Substitutions in a nanobody designed against a response regulator receiver domain

Target, a response regulator receiver domain-containing protein: MYYSCAIVDDEQHAIDVLLDYIEDTHFLRLADAFDNPVDALKTISAGDQIDFLFLDIDMDGMKGTELSQHLRSKARFVIYASSHLENEVRRIDSNFECYLGKPISMKRFTGTIDKLLRLNNLPMNN

Starting nanobody (VHH), numbered sequentially along the chain: QVQLVETGGGLVQAGGSLRLSCAASGSISSINNMGWFRQAPGKEREFVATIIWSGGRTYYADSVKGRFTISRDNGKNMVYLQMHSLKPEDTAIYYCAASDTYSLISAKSYAYWGQGTQVTVSS

Predicted complex (target, then binder):
């Protein structure tokens, strides 16, 4: 059993970090990755539901908080991956489920995923 | 406008190898990634592999990991798919595709497509 992940971030190196972490996490699988929020909105809205949506906040064309509002029904969990401090993110969107401050370590990535799964009684397929 | 031309398809026995090539021409400076999809008769087109132009990062469908390798020629607009340990279920038309956005897996995000090359794996 695998959980699907999508990444939306306009910086390629930030996408690459999360791709590495997803590849190294045996119960995760990449659904897709996008460097453009408009393309992400179009493709994800037309596709199957995803389990983990990693969103950067500051993107040209559309902020990640706006994208999250449009994709709320398509993602089980939304995780903001941001250089902003968590309090700043919460002021912008008080309803987000989780936050990963950049730079993201593997330990914090796996810790966040494990916490979300545990709190929702979902298996990690160890 | 980007034009993609595949070569290298053919008939091969199970356990064999093939190398597919894709030449890109035209407005190639806009390409973000190139990849391979395949379509077996009666099935939907499925993702096989992609390579990101900047940095050369690769991504593979689970069904081909460890057997297929995507690569590009340095300084040339060529992408290759080296296929080893071929199985009858790999039989399909293989399409080269290119995207001018960063999208890896969804066929709908690939703007440019080749005509396809047939790969047939006999048992």
């Amino acid at each position: 059993m695998y959980y699907s992940c999508a990444i939306v971030d306009d910086e390629q190196h930030a996408i690459d970090v999360l791709l590495d972490y997803i590849e190294d996490t045996h119960f995760l699988r990449l659904a897709d990755a996008f460097d453009n929020p408009v393309d992400a909105l179009k493709t994800i809205s037309a596709g199957d539901q995803i389990d983990f949506l990693f969103l950067d906040i500051d993107m040209d064309g559309m902020k990640g908080t706006e994208l999250s509002q449009h994709l709320r029904s398509k993602a089980r969990f939304v995780i903001y991956a941001s250089s902003h401090l968590e309090n700043e993110v919460r002021r912008i969107d008080s309803n987000f489920e989780c936050y990963l401050g950049k730079p993201i370590s593997m330990k914090r990535f796996t810790g966040t995923i494990d916490k979300l799964l545990r709190l929702n009684n979902l298996p990690m397929n160890n | 406008q980007v034009q993609l031309v595949e070569t290298g398809g053919g008939l091969v026995q199970a356990g064999g190898s093939l190398r597919l090539s894709c030449a890109a021409s035209g407005s190639i400076s806009s390409i973000n990634n190139m990849g391979w999809f395949r379509q077996a008769p009666g099935k939907e087109r499925e993702f096989v592999a992609t390579i990101i132009w900047s940095g050369g990062r690769t991504y593979y469908a689970d069904s081909v990991k460890g057997r297929f390798t995507i690569s590009r020629d340095n300084g040339k607009n060529m992408v290759y798919l080296q296929m080893h340990s071929l199985k009858p279920e790999d039989t399909a038309i293989y399409y080269c595709a290119a995207s001018d956005t960063y999208s890896l897996i969804s066929a709908k995000s690939y703007a440019y497509w080749g005509q396809g090359t047939q790969v047939t794996v006999s048992s």

The target site comprised a helix running through Gln12, Asp16, Leu19, Asp20 and Glu23, a mostly extended stretch from Arg29 to Asp35, and a second helix bearing Asp39 and Thr43. Nanobody CDR3 residues 101–106 lay along the extended stretch, while CDR2 reached the first helix. All structures, and all effects on binding, were computed rather than measured. Each mutant was made from and compared with the parent sequence, the best design up to that point.

Y102H+L104D+I105K sharply decreased predicted affinity, and no reliable binding pose emerged. In the parent, Tyr102 lay against target Gln12, Ile15 and Ala33–Asp35, Leu104 against Leu19 and Ala33, and Ile105 against Leu30 and Asp32. Placing charges on this partly nonpolar surface was probably costly.

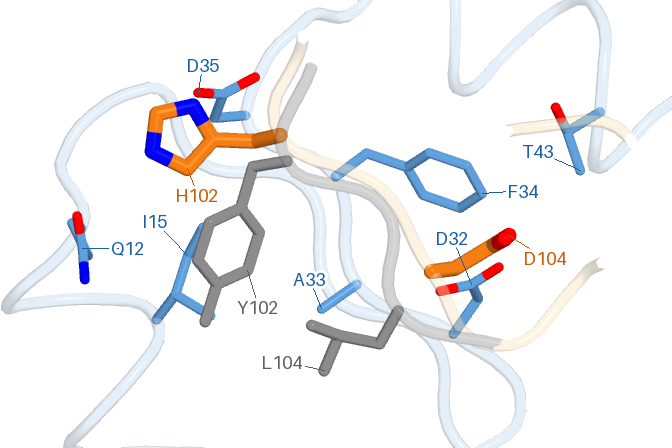
Y102H and L104D overlaid on the parent pose near target Ile15 and Asp32–Asp35, with old side chains gray, new ones orange and target residues blue. The close-ups each come from a single predicted structure, whose polar contacts are dashed; the discussion ignores those that don't recur across predictions.

T101K+S106T greatly increased predicted affinity and became the parent sequence. Thr106 kept the serine's backbone hydrogen bond to target Asp32, added another hydrogen bond to it and packed against Thr43, as suits a side chain with both a hydroxyl and a methyl. Lys101 still touched target Asp39, now offering an opposite charge, although it also approached the like charge of Lys42. Either substitution could have contributed.

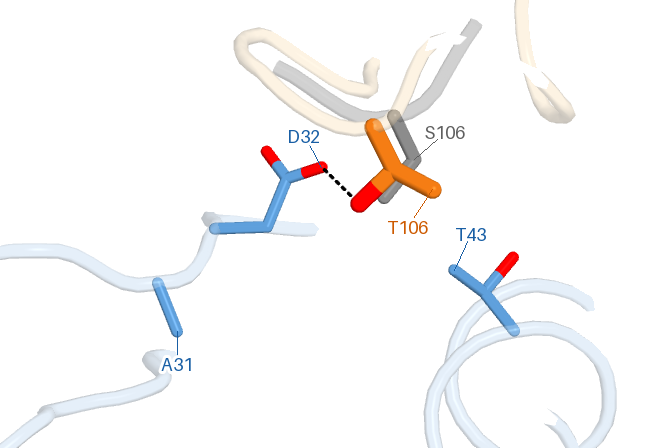
S106T beside target Ala31, Asp32 and Thr43.

With K101R+S103R+I105H, predicted affinity decreased steeply and the complex could not be modelled with confidence. Ser103 had hydrogen-bonded to target Asp32 while resting against Phe34, a position that may have been too tight for arginine. Ile105's aliphatic contact with target Leu30 was also given up.

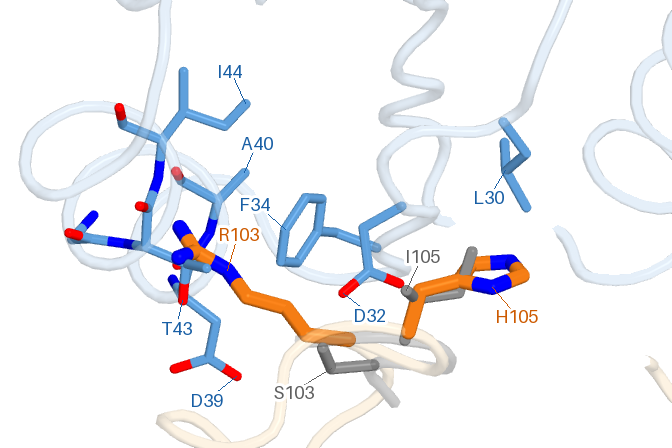
S103R and I105H overlaid on the parent pose near target Leu30, Asp32 and Phe34.

R57F+S103W+I105H caused a large decrease in predicted affinity, with no dependable pose. CDR2 Arg57 had formed salt bridges with target Asp16 and Asp20, which phenylalanine cannot make, and tryptophan put a bulky ring in place of the small Ser103.

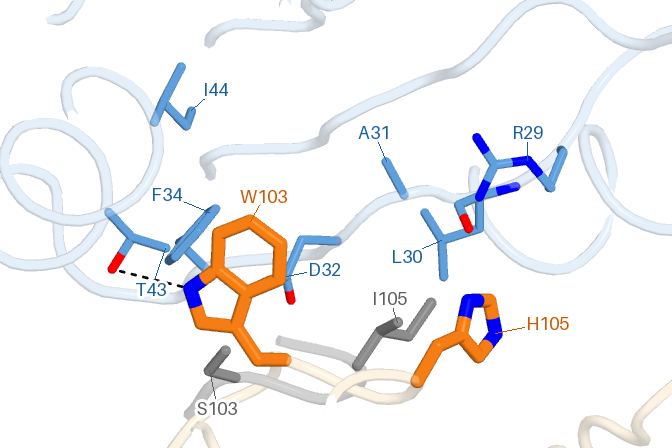
S103W and I105H near target Leu30, Asp32 and Phe34.

Predicted affinity decreased heavily for Y102L+S103W+L104I, whose placement was uncertain. All three new side chains were hydrophobic, suggesting that shape also mattered. Leucine lacked Tyr102's flat ring, tryptophan may have crowded target Phe34, and isoleucine branched closer to the backbone that had bonded to target Asp32.

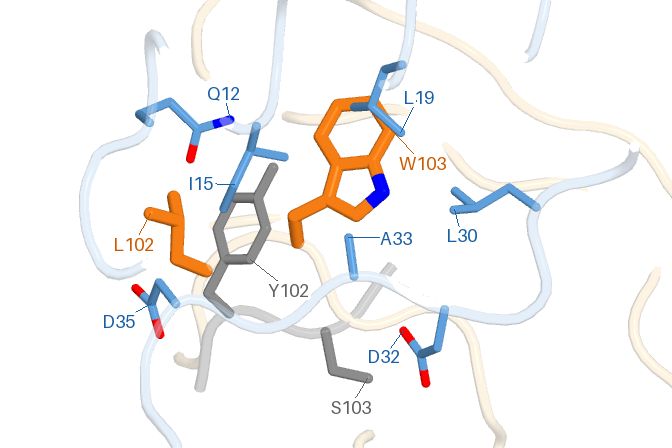
Y102L and S103W near target Ile15, Asp32 and Ala33.

R57Y+K101H+L104H strongly decreased predicted affinity and left the pose unresolved. The mutant gave up positive charges facing target Asp16, Asp20 and Asp39, and put a polar ring where Leu104 had met target Leu19. Poorer charge and hydrophobic matching were both plausible causes.

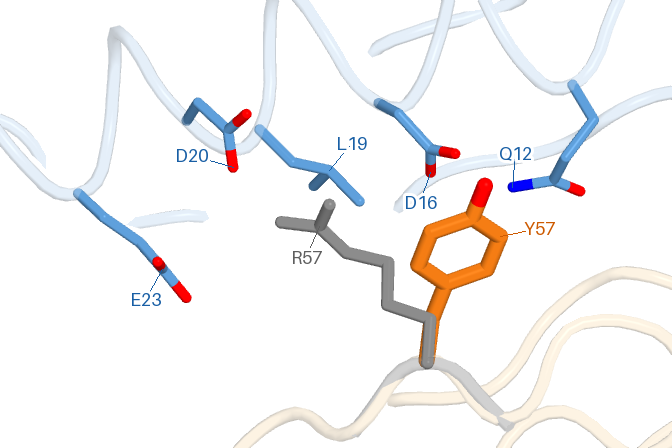
R57Y overlaid on the parent pose near target Asp16, Leu19 and Asp20.

For Y59L+Y102R, the decrease in predicted affinity was large, and no credible complex was obtained. CDR2 Tyr59 had packed against target Glu23 and Leu30. Both substitutions removed aromatic surfaces, and flexible arginine probably could not reproduce Tyr102's broad contact, despite the nearby target Asp35.

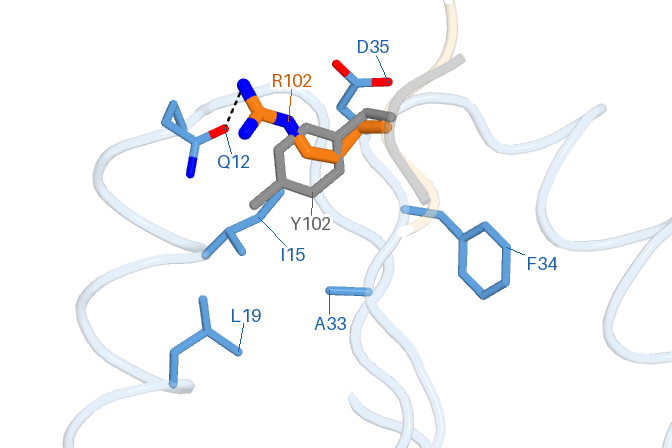
Y102R near target Ile15, Phe34 and Asp35.

S103Y+I105H+T106A markedly decreased predicted affinity, without a trustworthy pose. All three original residues had hydrogen-bonded to target Asp32. Backbone bonds can survive substitution, but alanine had no hydroxyl to offer, and the new rings may have pushed the loop away.

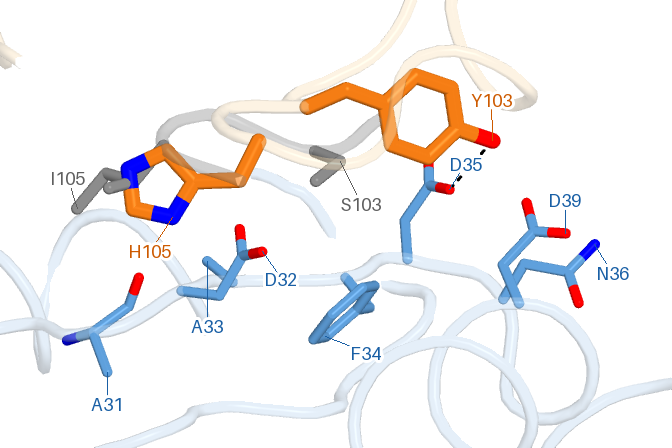
S103Y and I105H near target Asp32, Ala33 and Phe34.

A steep decrease in predicted affinity followed R57K+L104R, which could not be placed reliably. Lysine retained the charge at position 57 but lacked the branched group with which arginine may have spanned target Asp16 and Asp20. Arg104 brought charge to a position that had faced the nonpolar target Leu19.

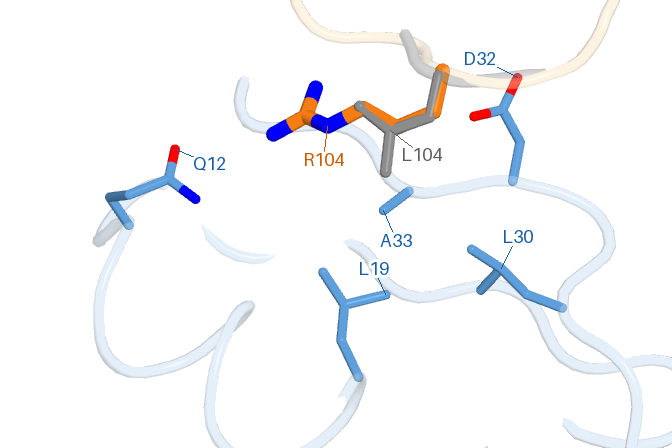
L104R overlaid on the parent pose near target Leu19, Leu30 and Ala33.

I52Y+S103E decreased predicted affinity severely, leaving no convincing pose. CDR2 Ile52 had only grazed target Gln12. Glutamate replaced Ser103, a hydrogen-bond partner of target Asp32, with a longer side chain likely to repel it.

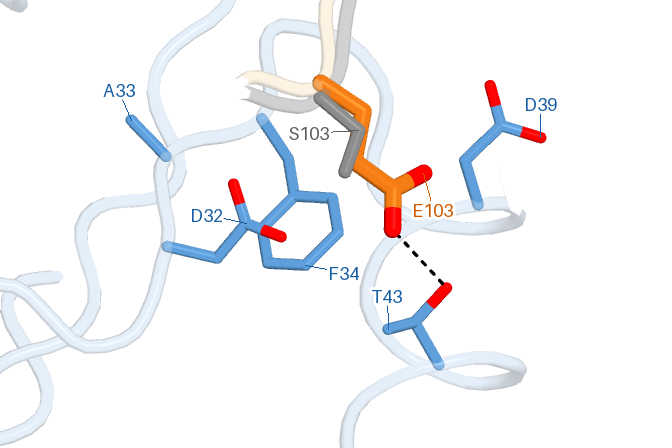
S103E near target Asp32, Phe34 and Asp39.

I52Y+Y102F decreased predicted affinity. Tyr52 packed against target Gln12 and hydrogen-bonded to Asp16, and Phe102 kept the tyrosine's packing partners, but Ser103 lost contact with target Phe34. The larger residue at 52 or the missing hydroxyl at 102 may have shifted CDR3, although the contacts did not settle the cause.

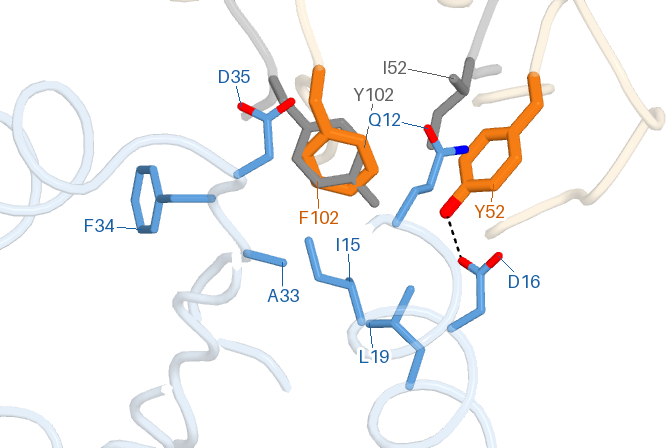
I52Y and Y102F near target Gln12, Ile15, Asp16 and Phe34.

Y59H+Y102Q+L104Y produced a large decrease in predicted affinity and an indeterminate pose. Smaller polar residues replaced the tyrosines that had covered target Leu30 and Ile15, while a larger ring replaced Leu104 beside target Leu19. The fit probably suffered in several places.

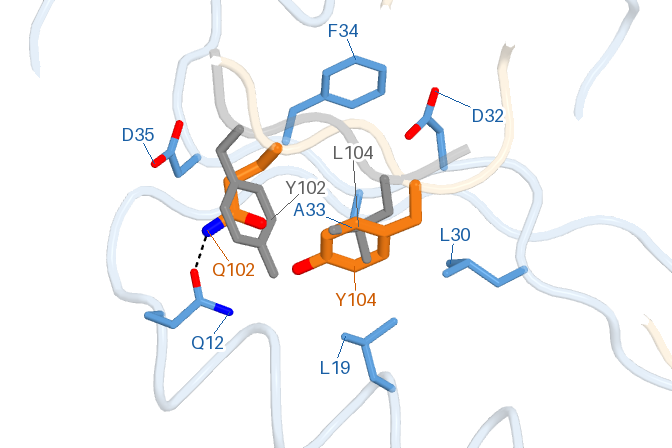
Y102Q and L104Y near target Leu19, Ala33 and Phe34.

I52V+D100L+S109T increased predicted affinity and was carried forward. Positions 52 and 109 still only brushed target Gln12 and Thr43, respectively, and position 100 had no persistent contact before or after. Arg57 gained a hydrogen bond to the backbone of target Asp16. Removing a negative charge near an acidic site may have helped, but direct contacts explained little.

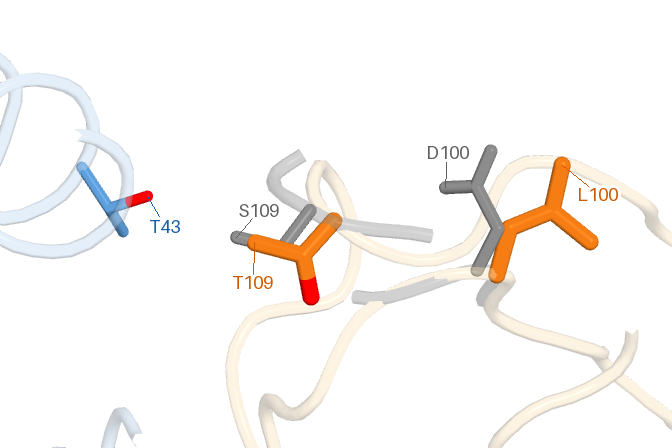
D100L and S109T with target Thr43.

With N32K+W53L+S99T, predicted affinity increased, and this mutant became the parent sequence. None of the original residues had steadily touched the target. CDR1 Lys32 now formed a salt bridge with target Asp35, and Thr109 packed against target Thr43. The new charge pair was a plausible contributor, although Leu53 and Thr99, still without steady contacts, could have acted indirectly.

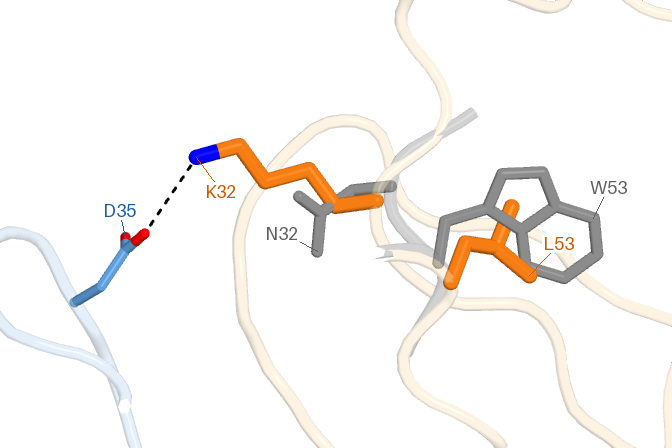
N32K and W53L with target Asp35.

V52I+K101N+T106S greatly decreased predicted affinity. Position 52 remained marginal. Asn101 touched target Asn36 and hydrogen-bonded to Asp39, replacing the salt bridge that Lys101 had by then formed with Asp39. Ser106 kept only the backbone bond to target Asp32 and lost Thr43. Tyr102 gained hydrogen bonds to target Asp16 and Asp35, but Arg57 lost its bonds to Asp16, and framework Lys65 its salt bridge with target Glu23. The new hydrogen bonds apparently did not offset these losses.

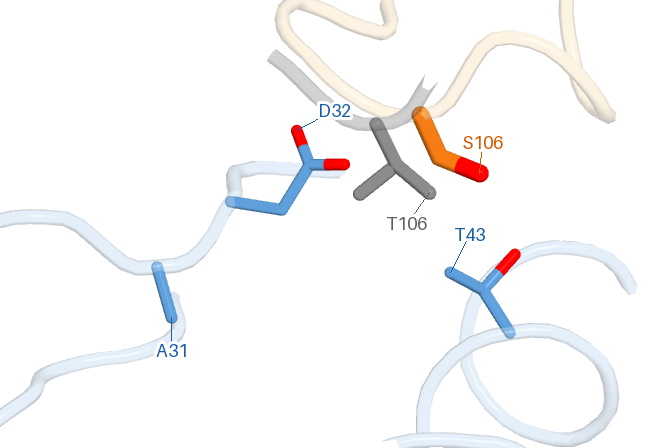
T106S beside target Ala31, Asp32 and Thr43.

Predicted affinity decreased sharply with Y102L+S103L+L104H, and no pose was well supported. The mutant removed the ring lying on target Ile15 and Phe34, the hydroxyl beside Asp32 and the aliphatic contact with Leu19, probably disrupting the center of the interface.

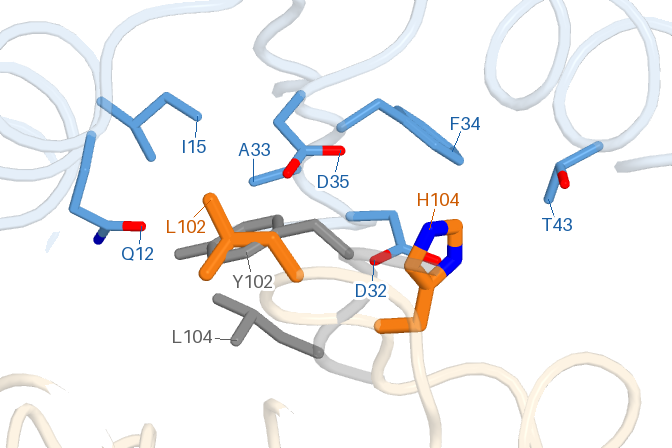
Y102L and L104H near target Ile15 and Asp32–Asp35.

K101S+Y102L+I105R led to a large decrease in predicted affinity, with the binding mode left unclear. Serine could not keep the salt bridge to target Asp39, leucine offered less surface than Tyr102, and arginine was probably a poor replacement for Ile105 against target Leu30.

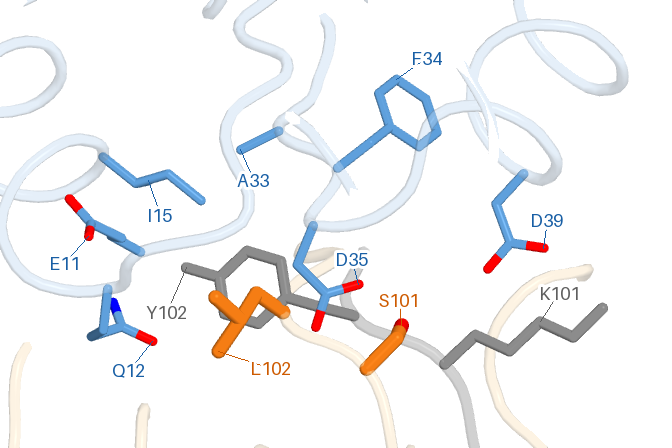
K101S and Y102L near target Ile15, Phe34 and Asp39.

The best design combined T101K+S106T, I52V+D100L+S109T and N32K+W53L+S99T. Its interface was modelled with confidence, and its predicted affinity was far above that of the starting nanobody.

Final sequence: QVQLVETGGGLVQAGGSLRLSCAASGSISSIKNMGWFRQAPGKEREFVATIVLSGGRTYYADSVKGRFTISRDNGKNMVYLQMHSLKPEDTAIYYCAATLKYSLITAKTYAYWGQGTQVTVSS

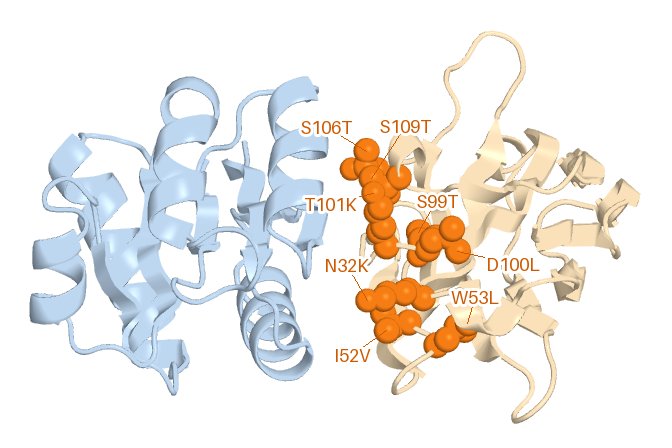
The final complex, with the target pale blue, the nanobody pale orange and side chains differing from the start as orange spheres.

Because substitutions were always made in groups, preferences at single positions remained inferences. The predictions favored a CDR3 anchored on target Asp32 through backbone hydrogen bonds from residues 104–106, with a small hydroxyl side chain at 103 and threonine at 106, which also reached target Thr43. They favored tyrosine at 102 over target Ile15 and Ala33–Asp35, aliphatic Leu104 and Ile105 against target Leu19 and Leu30, and Tyr59 also against Leu30.

Around this core, the predictions favored complementary charges: nanobody Arg57 with target Asp16 and Asp20, Lys101 with Asp39, Lys32 with Asp35, Lys65 with Glu23, and Asp62 with Arg29. They disfavored mutants that enlarged residue 103, put charged or aromatic residues at 104 or 105, or replaced Arg57, Tyr59 or Tyr102. Gains came with residues 102–105 left intact and changes made beside them or at the rim of the site.